Scientist: The target is the STAS/SEC14 domain-containing protein from Nonlabens.

Target sequence: MIKLIAVENPEILAFKVIQELEKDDVDWLIERIAKREKRQDESVLLYVEFEDFGELTITRIWDHFKMLLNHIMELLATVKKIAVVTSNISLREKLSMEFKIVPKIAFNSFDLHEKDVAADWLVKEK

Starting antibody, each chain numbered straight through from its first residue: VH: EVQLVESGGGLVQPGGSLRLSCAASGFFFDVYPAHWVRQSPGKGLEWVARISFSSGDTRYADSVKGRFTISADTSKNTAYLQMNSLRAEDTAIYYCSRDSVLLIHYLVYWGQGTLVTVSS VL: DIQMTQSPILLSASVGDRVTITCRASQDIDDKLAWYQQRTNGSPRLLIYSASYLISGVPSRFSGSRSGTDFTLTISSLQPEDIADYYCQQIYSDPFTFGAGTKVEIK

Predicted structure:
Amino acid sequence: MIKLIAVENPEILAFKVIQELEKDDVDWLIERIAKREKRQDESVLLYVEFEDFGELTITRIWDHFKMLLNHIMELLATVKKIAVVTSNISLREKLSMEFKIVPKIAFNSFDLHEKDVAADWLVKEK
Amino acid sequence: EVQLVESGGGLVQPGGSLRLSCAASGFFFDVYPAHWVRQSPGKGLEWVARISFSSGDTRYADSVKGRFTISADTSKNTAYLQMNSLRAEDTAIYYCSRDSVLLIHYLVYWGQGTLVTVSS
Amino acid sequence: DIQMTQSPILLSASVGDRVTITCRASQDIDDKLAWYQQRTNGSPRLLIYSASYLISGVPSRFSGSRSGTDFTLTISSLQPEDIADYYCQQIYSDPFTFGAGTKVEIK
Repeated sequence: MIKLIAVENPEILAFKVIQELEKDDVDWLIERIAKREKRQDESVLLYVEFEDFGELTITRIWDHFKMLLNHIMELLATVKKIAVVTSNISLREKLSMEFKIVPKIAFNSFDLHEKDVAADWLVKEK
Repeated sequence: EVQLVESGGGLVQPGGSLRLSCAASGFFFDVYPAHWVRQSPGKGLEWVARISFSSGDTRYADSVKGRFTISADTSKNTAYLQMNSLRAEDTAIYYCSRDSVLLIHYLVYWGQGTLVTVSS
Repeated sequence: DIQMTQSPILLSASVGDRVTITCRASQDIDDKLAWYQQRTNGSPRLLIYSASYLISGVPSRFSGSRSGTDFTLTISSLQPEDIADYYCQQIYSDPFTFGAGTKVEIK
């Protein structure tokens, strides 16, 4: 289940993943991002927050979250930056490793107490 | 750091069988997707097979269909290529390769290769 | 199967030269094309994905472009360490076929 987060900066699309992430959630997110991309010629900045999950749940979330990321890489050309906020170290390390090889998208991850730092980072030009 | 290490290559007679292994090390949630690519001396690269983690789907080049089987053991972080009914034209260096989540089907990670020689 | 016609097979050039390698797909593959480098006794290394995007750590003298089904890898100023075999690969549909390769050498 996913929930939109209200953010004052109109360039930021913000989401929170709650309980689990299923295929229908991913499809809904893709459609939401695609709608925003069509309305703007400018870059899209993604903020994704994860609830504190156990390892079994994080493995299932990863399976569907990678579908979203792949779709962004293939079809949603205007996503320029992604910030992930999570307490899960395994997820942060996995994402960091994946984005290390792809300079097309700027990526960073943050702990749950660093939400303001994540938002500030997203709006920096670099 | 991601590392891929192939093993199981060697000399085998035509009609024989061989099982290649590709052990992955580094931090991954999954072993998949994994590919086998071969390269014969004086020839170019040839994609052989892949296995997808999410569905377990396998795909093969026509030249190996029915003779080769790709599989994986997620508990050992290892992919396998079972090669049966081997022919002289299967002689090659066999690489395992892995794509990444962001670059699906692009061969991002490569092992060092293992030599398979099919000869009388 | 999608055929990838790569040319030239052999390219001899001097250090500092602009080098161009082409790859033509037998059908539309969108931008689903990769370029690999393989040095002597080495494994292939992914250089470019989606026809034109460099993998991190690849020198900026490398570039890729697409015009329809024609794809180009360019080295703007050839260096000694660029001596290698170069391969294109389509990843549009199974089987993910490679071009025949281009050997790049110094005159």

Every statement about binding here comes from predicted structures, and nothing has been measured.

What happens with a variant carrying heavy-chain Leu102His and Leu103Tyr, both in CDR-H3, plus light-chain Ser56Gly in CDR-L2?

Colleague: It ranks far lower than the starting design, and the model no longer places the antibody with confidence. Before the change, heavy-chain Leu102 packs against the target's Leu69, Met73, Glu98, Phe99 and Val102, and Leu103 against Val102. Light-chain Ser56 hydrogen-bonds to the target backbone at Lys100 and Ile101. Histidine is probably too polar for Leu102's mostly greasy surroundings, but three substitutions arrive together, so none can be blamed alone. The starting design remains the best design so far.

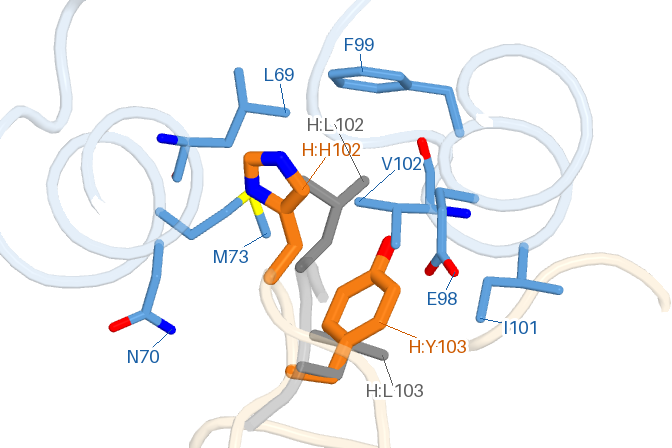
Heavy-chain Leu102His and Leu103Tyr laid onto the earlier design's pose, with old side chains gray, new ones orange, and target residues Leu69, Asn70, Met73, Glu98, Phe99, Ile101 and Val102 blue. Each close-up shows one of several predicted models, with close polar atoms joined by dashes; the text follows the consensus of the predictions, so the two can differ.

Scientist: Next is heavy-chain Ser100Tyr in CDR-H3 with light-chain Tyr49Val, a framework position. How does that pair do?

Colleague: The predicted effect is strongly negative, again without a trustworthy placement. In the best design so far, heavy-chain Ser100 hydrogen-bonds to the target's Glu98, and light-chain Tyr49 rests on Met73. Tyrosine is much bulkier than serine and valine much smaller than tyrosine, so a poor fit at either site is a plausible inference. The pair doesn't say which matters more, and neither substitution is kept.

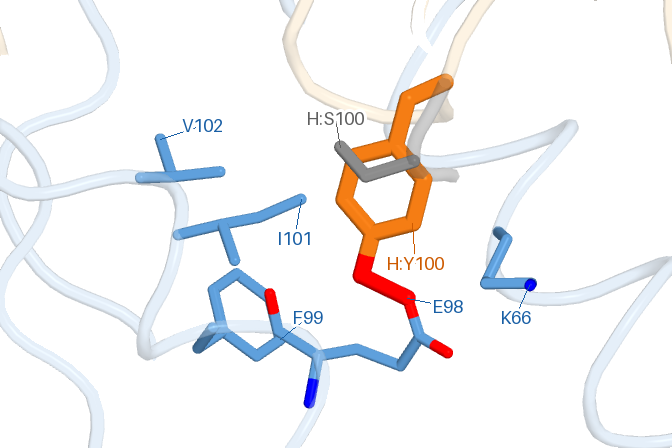
Heavy-chain Ser100Tyr with target residues Lys66, Glu98, Phe99, Ile101 and Val102.

Scientist: And heavy-chain Leu103Gly in CDR-H3, on its own?

Colleague: Predicted affinity is far lower, and this time one substitution accounts for it. Leu103 packs against the target's Val102 in the best design so far. Glycine has no side chain to offer there, and the confident pose disappears. The likely reason is the lost hydrophobic contact. Leu103 stays.

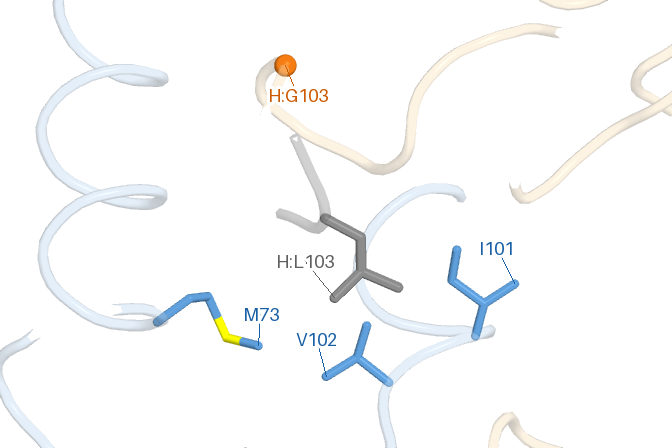
Heavy-chain Leu103Gly laid onto the earlier design's pose, with target residues Met73, Ile101 and Val102.

Scientist: What about heavy-chain Asp30Ser in CDR-H1, heavy-chain Ile104Pro in CDR-H3 and light-chain Ile55Ala in CDR-L2 together?

Colleague: This variant falls far behind in the prediction, with no reliable pose. Heavy-chain Asp30 starts out in a salt bridge with the target's Lys66, Ile104 lies against Asn70, and light-chain Ile55 only grazes Ile101. Serine carries no charge, so losing the pairing with Lys66 may contribute. The trio doesn't separate that from the other two changes, and the best design so far is unchanged.

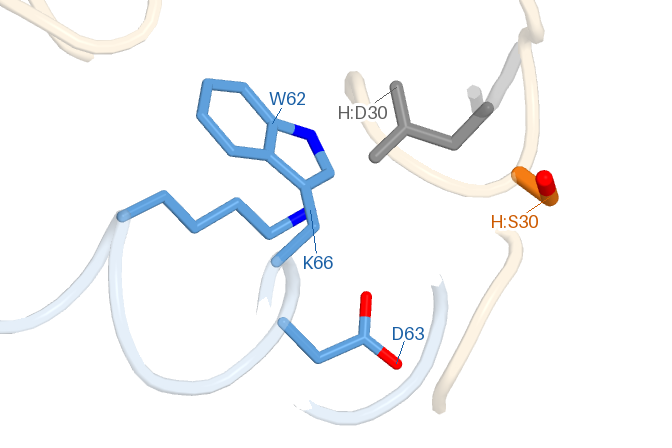
Heavy-chain Asp30Ser laid onto the earlier design's pose, with target residues Trp62, Asp63 and Lys66.

Scientist: Now heavy-chain Phe27Glu and Val31Asp, both in CDR-H1, with light-chain Leu54Ile in CDR-L2?

Colleague: This one ranks higher and becomes the best design so far, so all three substitutions carry forward. Heavy-chain Phe27 has only a slight contact with the target's Met97, and Val31 has no steady one. Afterwards, Asp31 forms salt bridges with Lys66 and Lys94, while the backbone of Glu27 hydrogen-bonds to Lys94. Light-chain residue 54 stays at the edge of Pro103 either way. Added negative charge facing two lysines is the likely benefit, though Glu27 also sits near Glu93 and Asp31 near Asp63, which are like charges. The gain belongs to the set.

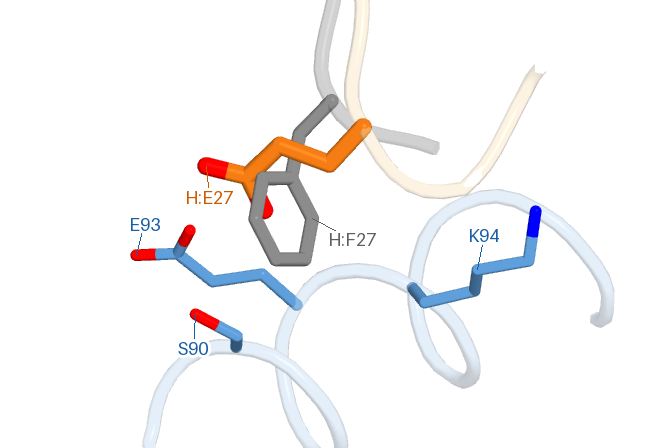
Heavy-chain Phe27Glu with target residues Ser90, Glu93 and Lys94.

Scientist: How about heavy-chain Leu103Tyr and Val108Phe in CDR-H3, with light-chain Tyr53Ala in CDR-L2?

Colleague: It is a much poorer predicted binder than the best design so far, and the pose is lost. Heavy-chain Leu103 now touches the target's Ile101 and Val102, Val108 packs against Ile101, and light-chain Tyr53 covers Lys104. Two larger aromatic side chains may crowd the area around Ile101, while alanine gives up most of Tyr53's surface. Which change does the damage is unresolved, and none is adopted.

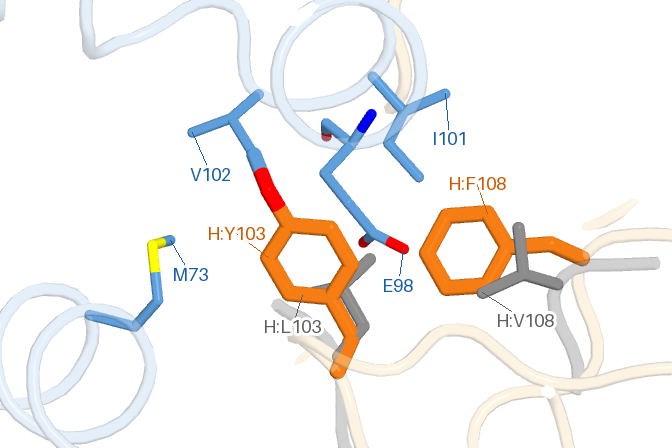
Heavy-chain Leu103Tyr and Val108Phe with target residues Met73, Glu98, Ile101 and Val102.

Scientist: Then heavy-chain Leu102Phe with Ile104Val, both in CDR-H3?

Colleague: Far behind in the prediction, with no dependable placement. Leu102 has its broad contact with the target's Leu69, Met73, Glu98, Phe99 and Val102, plus a backbone hydrogen bond to Glu98. Ile104 lies against Asn70. Both replacements are hydrophobic, so polarity isn't the issue; phenylalanine's size and shape may be. With two changes, that is only a suspicion, and the best design so far stands.

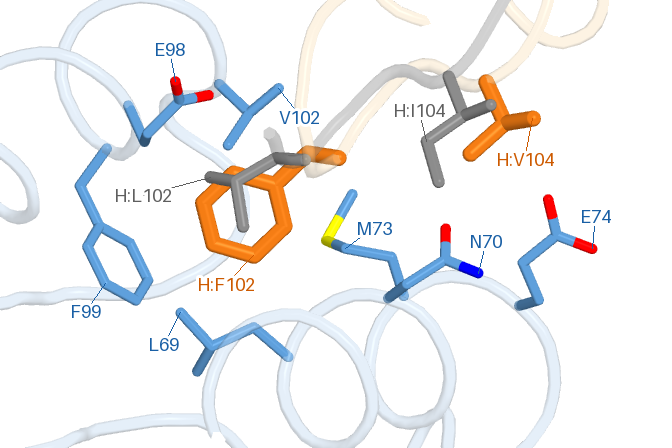
Heavy-chain Leu102Phe and Ile104Val with target residues Leu69, Asn70, Met73, Glu74, Glu98, Phe99 and Val102.

Scientist: What do heavy-chain Ser100Thr in CDR-H3 and light-chain Tyr53Asp in CDR-L2 do together?

Colleague: The pair comes out ahead, and both substitutions join the best design so far. Light-chain Asp53 still rests on the target's Lys104 and adds a salt bridge to it, a sensible match of opposite charges. Heavy-chain Thr100 looks less helpful: Ser100's hydrogen bond to Glu98 gives way to loose contact with Glu98 and Ile101. Heavy-chain Phe29 also gains contact with Met97. Asp53 is the easier change to rationalize, but the two are not tested apart.

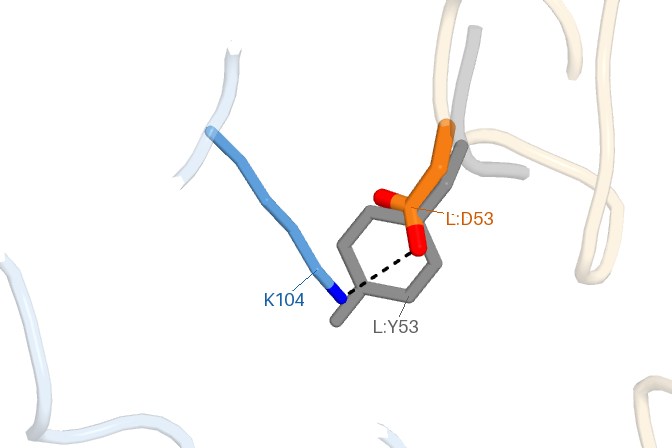
Light-chain Tyr53Asp with target residue Lys104.

Scientist: And heavy-chain Leu102Phe as the only change?

Colleague: Predicted affinity drops sharply, and here the substitution is isolated. Phe102 touches the same five target residues as Leu102, but its backbone hydrogen bond moves from Glu98 to Asn70. Around it, heavy-chain Leu103 loses Ile101, light-chain Tyr49 loses Met73, and light-chain Asp53 no longer packs against Lys104. The larger aromatic ring probably fits only by disturbing its neighbors. Leu102 is retained.

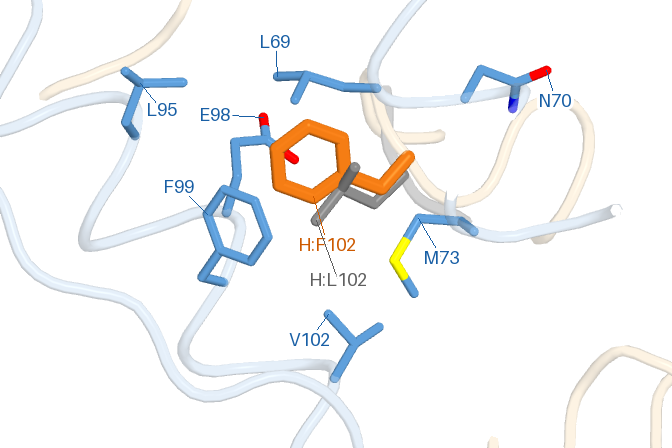
Heavy-chain Leu102Phe with target residues Leu69, Asn70, Met73, Leu95, Glu98, Phe99 and Val102.

Scientist: Consider heavy-chain Val101Ser with Val108Ala, both in CDR-H3.

Colleague: That variant ranks far below the best design so far, and its pose can't be trusted. Val101 packs against the target's Lys66 and Glu98 and makes a backbone hydrogen bond to Glu98; Val108 packs against Ile101. Both new side chains are smaller, so lost contact surface is a reasonable inference, shared between the two. Neither is carried forward.

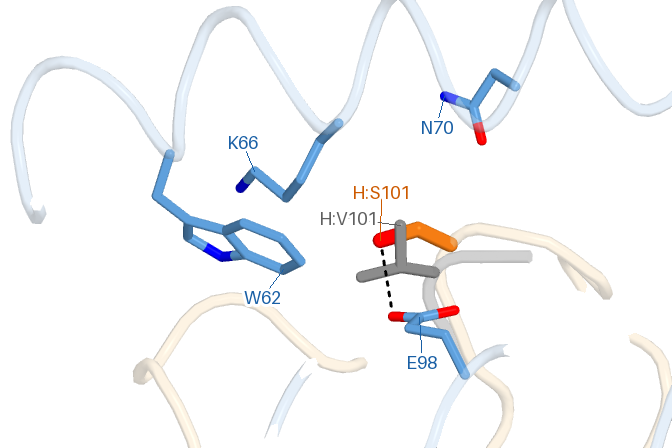
Heavy-chain Val101Ser with target residues Trp62, Lys66, Asn70 and Glu98.

Scientist: What about heavy-chain Ile104Pro in CDR-H3, alone?

Colleague: It is a better predicted binder, and Pro104 enters the best design so far. The contacts don't explain why: Ile104's packing against the target's Asn70 shrinks to a light touch, and heavy-chain Phe29 loses Met97. The same substitution appears in the failed trio with heavy-chain Asp30Ser and light-chain Ile55Ala, so that failure can't simply be charged to proline.

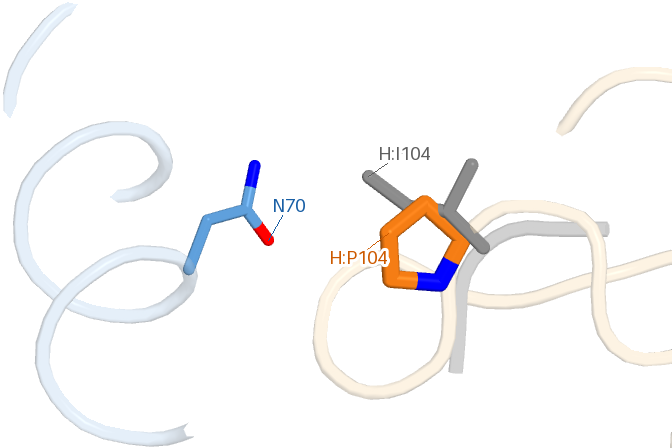
Heavy-chain Ile104Pro with target residue Asn70.

Scientist: Next, heavy-chain Leu102Gln in CDR-H3 and light-chain Asp53Ser in CDR-L2?

Colleague: The predicted effect is severely negative, and confidence in the pose is gone. Leu102 packs against the target's Leu69, Met73, Glu98 and Phe99, and a polar glutamine probably suits that setting poorly. Light-chain Asp53 holds a salt bridge to Lys104 that uncharged serine can't replace. Either loss could matter, and the best design so far keeps both original residues.

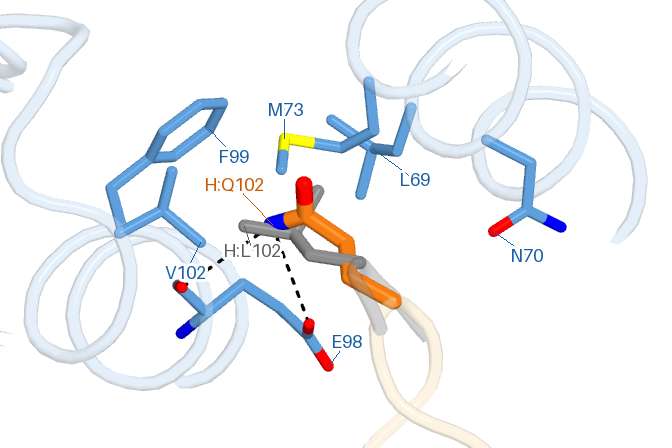
Heavy-chain Leu102Gln with target residues Leu69, Asn70, Met73, Glu98, Phe99 and Val102.

Scientist: Does heavy-chain Val101Lys in CDR-H3, with light-chain Tyr49Ile in the framework, change the ranking?

Colleague: Yes, downward by a wide margin, with no believable pose. Val101 packs against the target's Trp62, Lys66 and Glu98, with a backbone hydrogen bond to Glu98. A lysine there brings positive charge close to Lys66, a likely source of repulsion. Light-chain Tyr49 also gives up its aromatic ring beside Met73, so the blame is shared, and both substitutions are dropped.

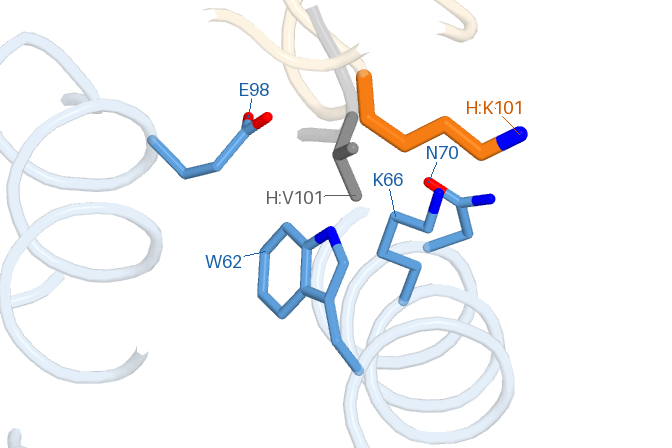
Heavy-chain Val101Lys with target residues Trp62, Lys66, Asn70 and Glu98.

Scientist: Three neighbors in CDR-H3 now: heavy-chain Thr100Arg, Val101Tyr and Leu102Ile.

Colleague: Predicted affinity is lower, though this is not one of the collapses. On paper, contacts increase. Arg100 replaces Thr100's hydrogen bond to the target's Glu98 with a salt bridge to it and also bonds to the Met97 backbone. Tyr101 adds packing on Leu69 and backbone hydrogen bonding to Asn70. Against that, Ile102 loses Leu69 while reaching Ile72 and Val102, and light-chain Ser56 loses its hydrogen bond to the Ile101 backbone. Heavy-chain Asp30 also takes over Asp31's contacts with Trp62 and Lys66. The contacts don't settle why the total is worse, and the best design so far remains in place.

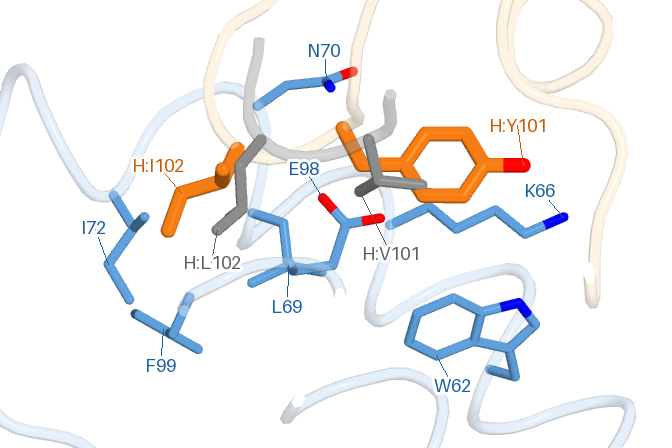
Heavy-chain Leu102Ile and Val101Tyr with target residues Trp62, Lys66, Leu69, Asn70, Ile72, Glu98 and Phe99.

Scientist: How does heavy-chain Tyr32Ile in CDR-H1 fare with Leu103Gly in CDR-H3?

Colleague: Much worse than the best design so far, and the antibody shifts on the target. Tyr32 hydrogen-bonds to and packs against the target's Glu98; Ile32 has no steady contact, and it can't hydrogen-bond through its side chain. Gly103 keeps only a trace of contact with Ile101. Val101, Val108 and light-chain Tyr49 each lose packing too. Leu103Gly already fails by itself, so Tyr32Ile's own share is unknown.

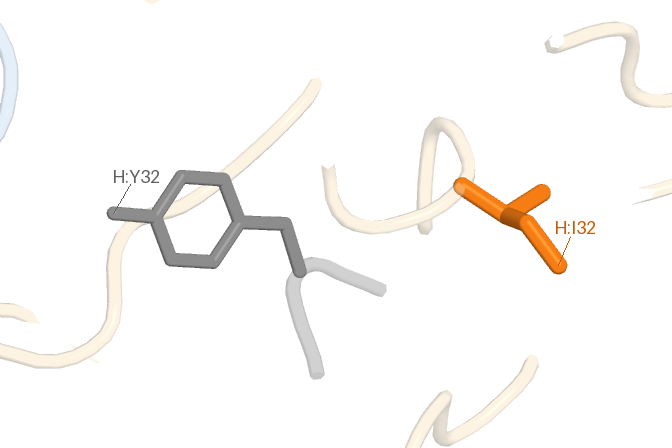
Heavy-chain Tyr32Ile, with the old binder laid onto the new pose and no target residue close enough to be drawn.

Scientist: And heavy-chain Val101Asp in CDR-H3 with light-chain Tyr49Trp in the framework?

Colleague: The prediction puts it level with the best design so far, so neither substitution is adopted. Asp101 forms salt bridges with the target's Lys66 and Lys94 and a hydrogen bond to Trp62, but it sits near the like-charged Glu98. Meanwhile heavy-chain Asp31 loses its own links to Trp62 and Lys66. Light-chain Trp49 keeps Met73 and adds Val102. One inference is that the new charge pairing largely replaces the old.

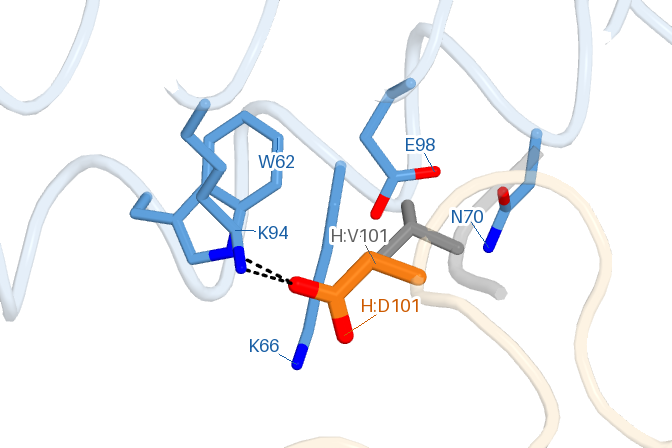
Heavy-chain Val101Asp with target residues Trp62, Lys66, Asn70, Lys94 and Glu98.

Scientist: What about heavy-chain Pro33Ile in CDR-H1 with Leu107Phe in CDR-H3?

Colleague: The pair ranks higher and is carried forward. Neither position has a steady target contact before or after, so any benefit is indirect. Heavy-chain Phe29 gains packing on the target's Trp62, Leu91 and Leu95, but the contacts don't show how the substitutions bring that about, or which one matters.

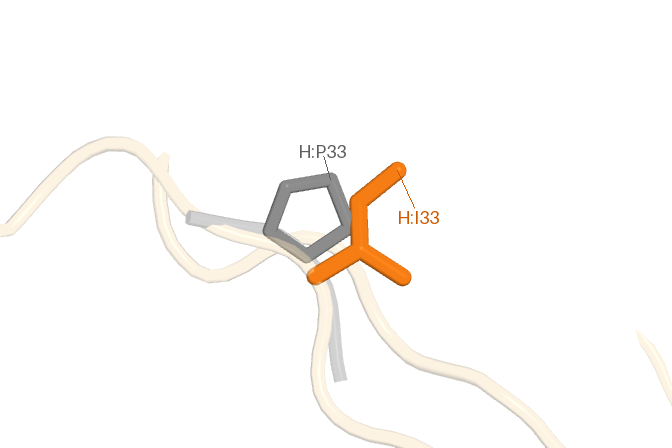
Heavy-chain Pro33Ile, with no target residue close enough to be drawn.

Scientist: Which design is the overall best?

Colleague: This last variant is. It ranks far higher than the starting design, with a confidently predicted interface. It combines heavy-chain Phe27Glu, Val31Asp, Pro33Ile, Ser100Thr, Ile104Pro and Leu107Phe with light-chain Tyr53Asp and Leu54Ile.

Final antibody, heavy and light chains: VH: EVQLVESGGGLVQPGGSLRLSCAASGEFFDDYIAHWVRQSPGKGLEWVARISFSSGDTRYADSVKGRFTISADTSKNTAYLQMNSLRAEDTAIYYCSRDTVLLPHYFVYWGQGTLVTVSS VL: DIQMTQSPILLSASVGDRVTITCRASQDIDDKLAWYQQRTNGSPRLLIYSASDIISGVPSRFSGSRSGTDFTLTISSLQPEDIADYYCQQIYSDPFTFGAGTKVEIK

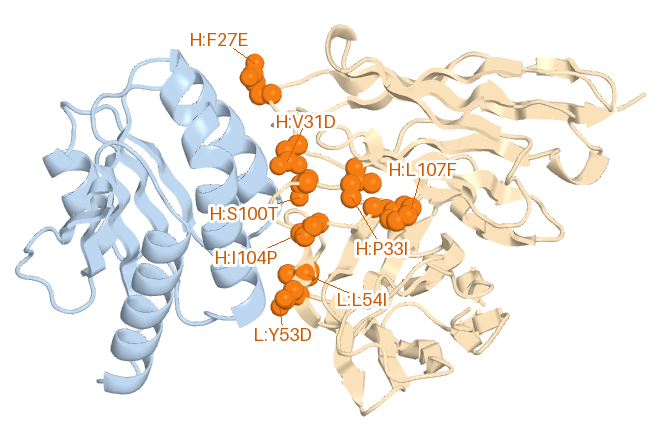
The whole final complex, with the target pale blue, the binder pale orange, and side chains that differ from the start shown as orange spheres.

Scientist: So what does this target want from a binder?

Colleague: The predictions favor a greasy CDR-H3 center flanked by negative charge. Heavy-chain Leu102 belongs against the target's Leu69, Met73 and Phe99: phenylalanine fails alone, and histidine, glutamine and isoleucine appear only in losing combinations. Heavy-chain Leu103 should stay as well, since glycine fails alone and tyrosine fails in company.

Around that center, acids suit the target's lysines: heavy-chain Asp31 at Lys66 and light-chain Asp53 at Lys104, though each arrives in a winning group. Heavy-chain Phe29 supplies hydrophobic contact around Trp62 and Leu91. At heavy-chain 101, valine is the safe choice; aspartate holds level alongside light-chain Tyr49Trp, while serine, lysine and tyrosine sit in losing sets. An aromatic residue at light-chain 49 looks preferable, because valine and isoleucine occur only in failures, but those are combined changes too.

What to avoid is polar or reshaped side chains at Leu102, a missing side chain at Leu103, and judging a variant by its number of contacts. Heavy-chain Ile104Pro helps by itself while losing contact, and the arginine-tyrosine-isoleucine variant gains contacts yet ranks lower.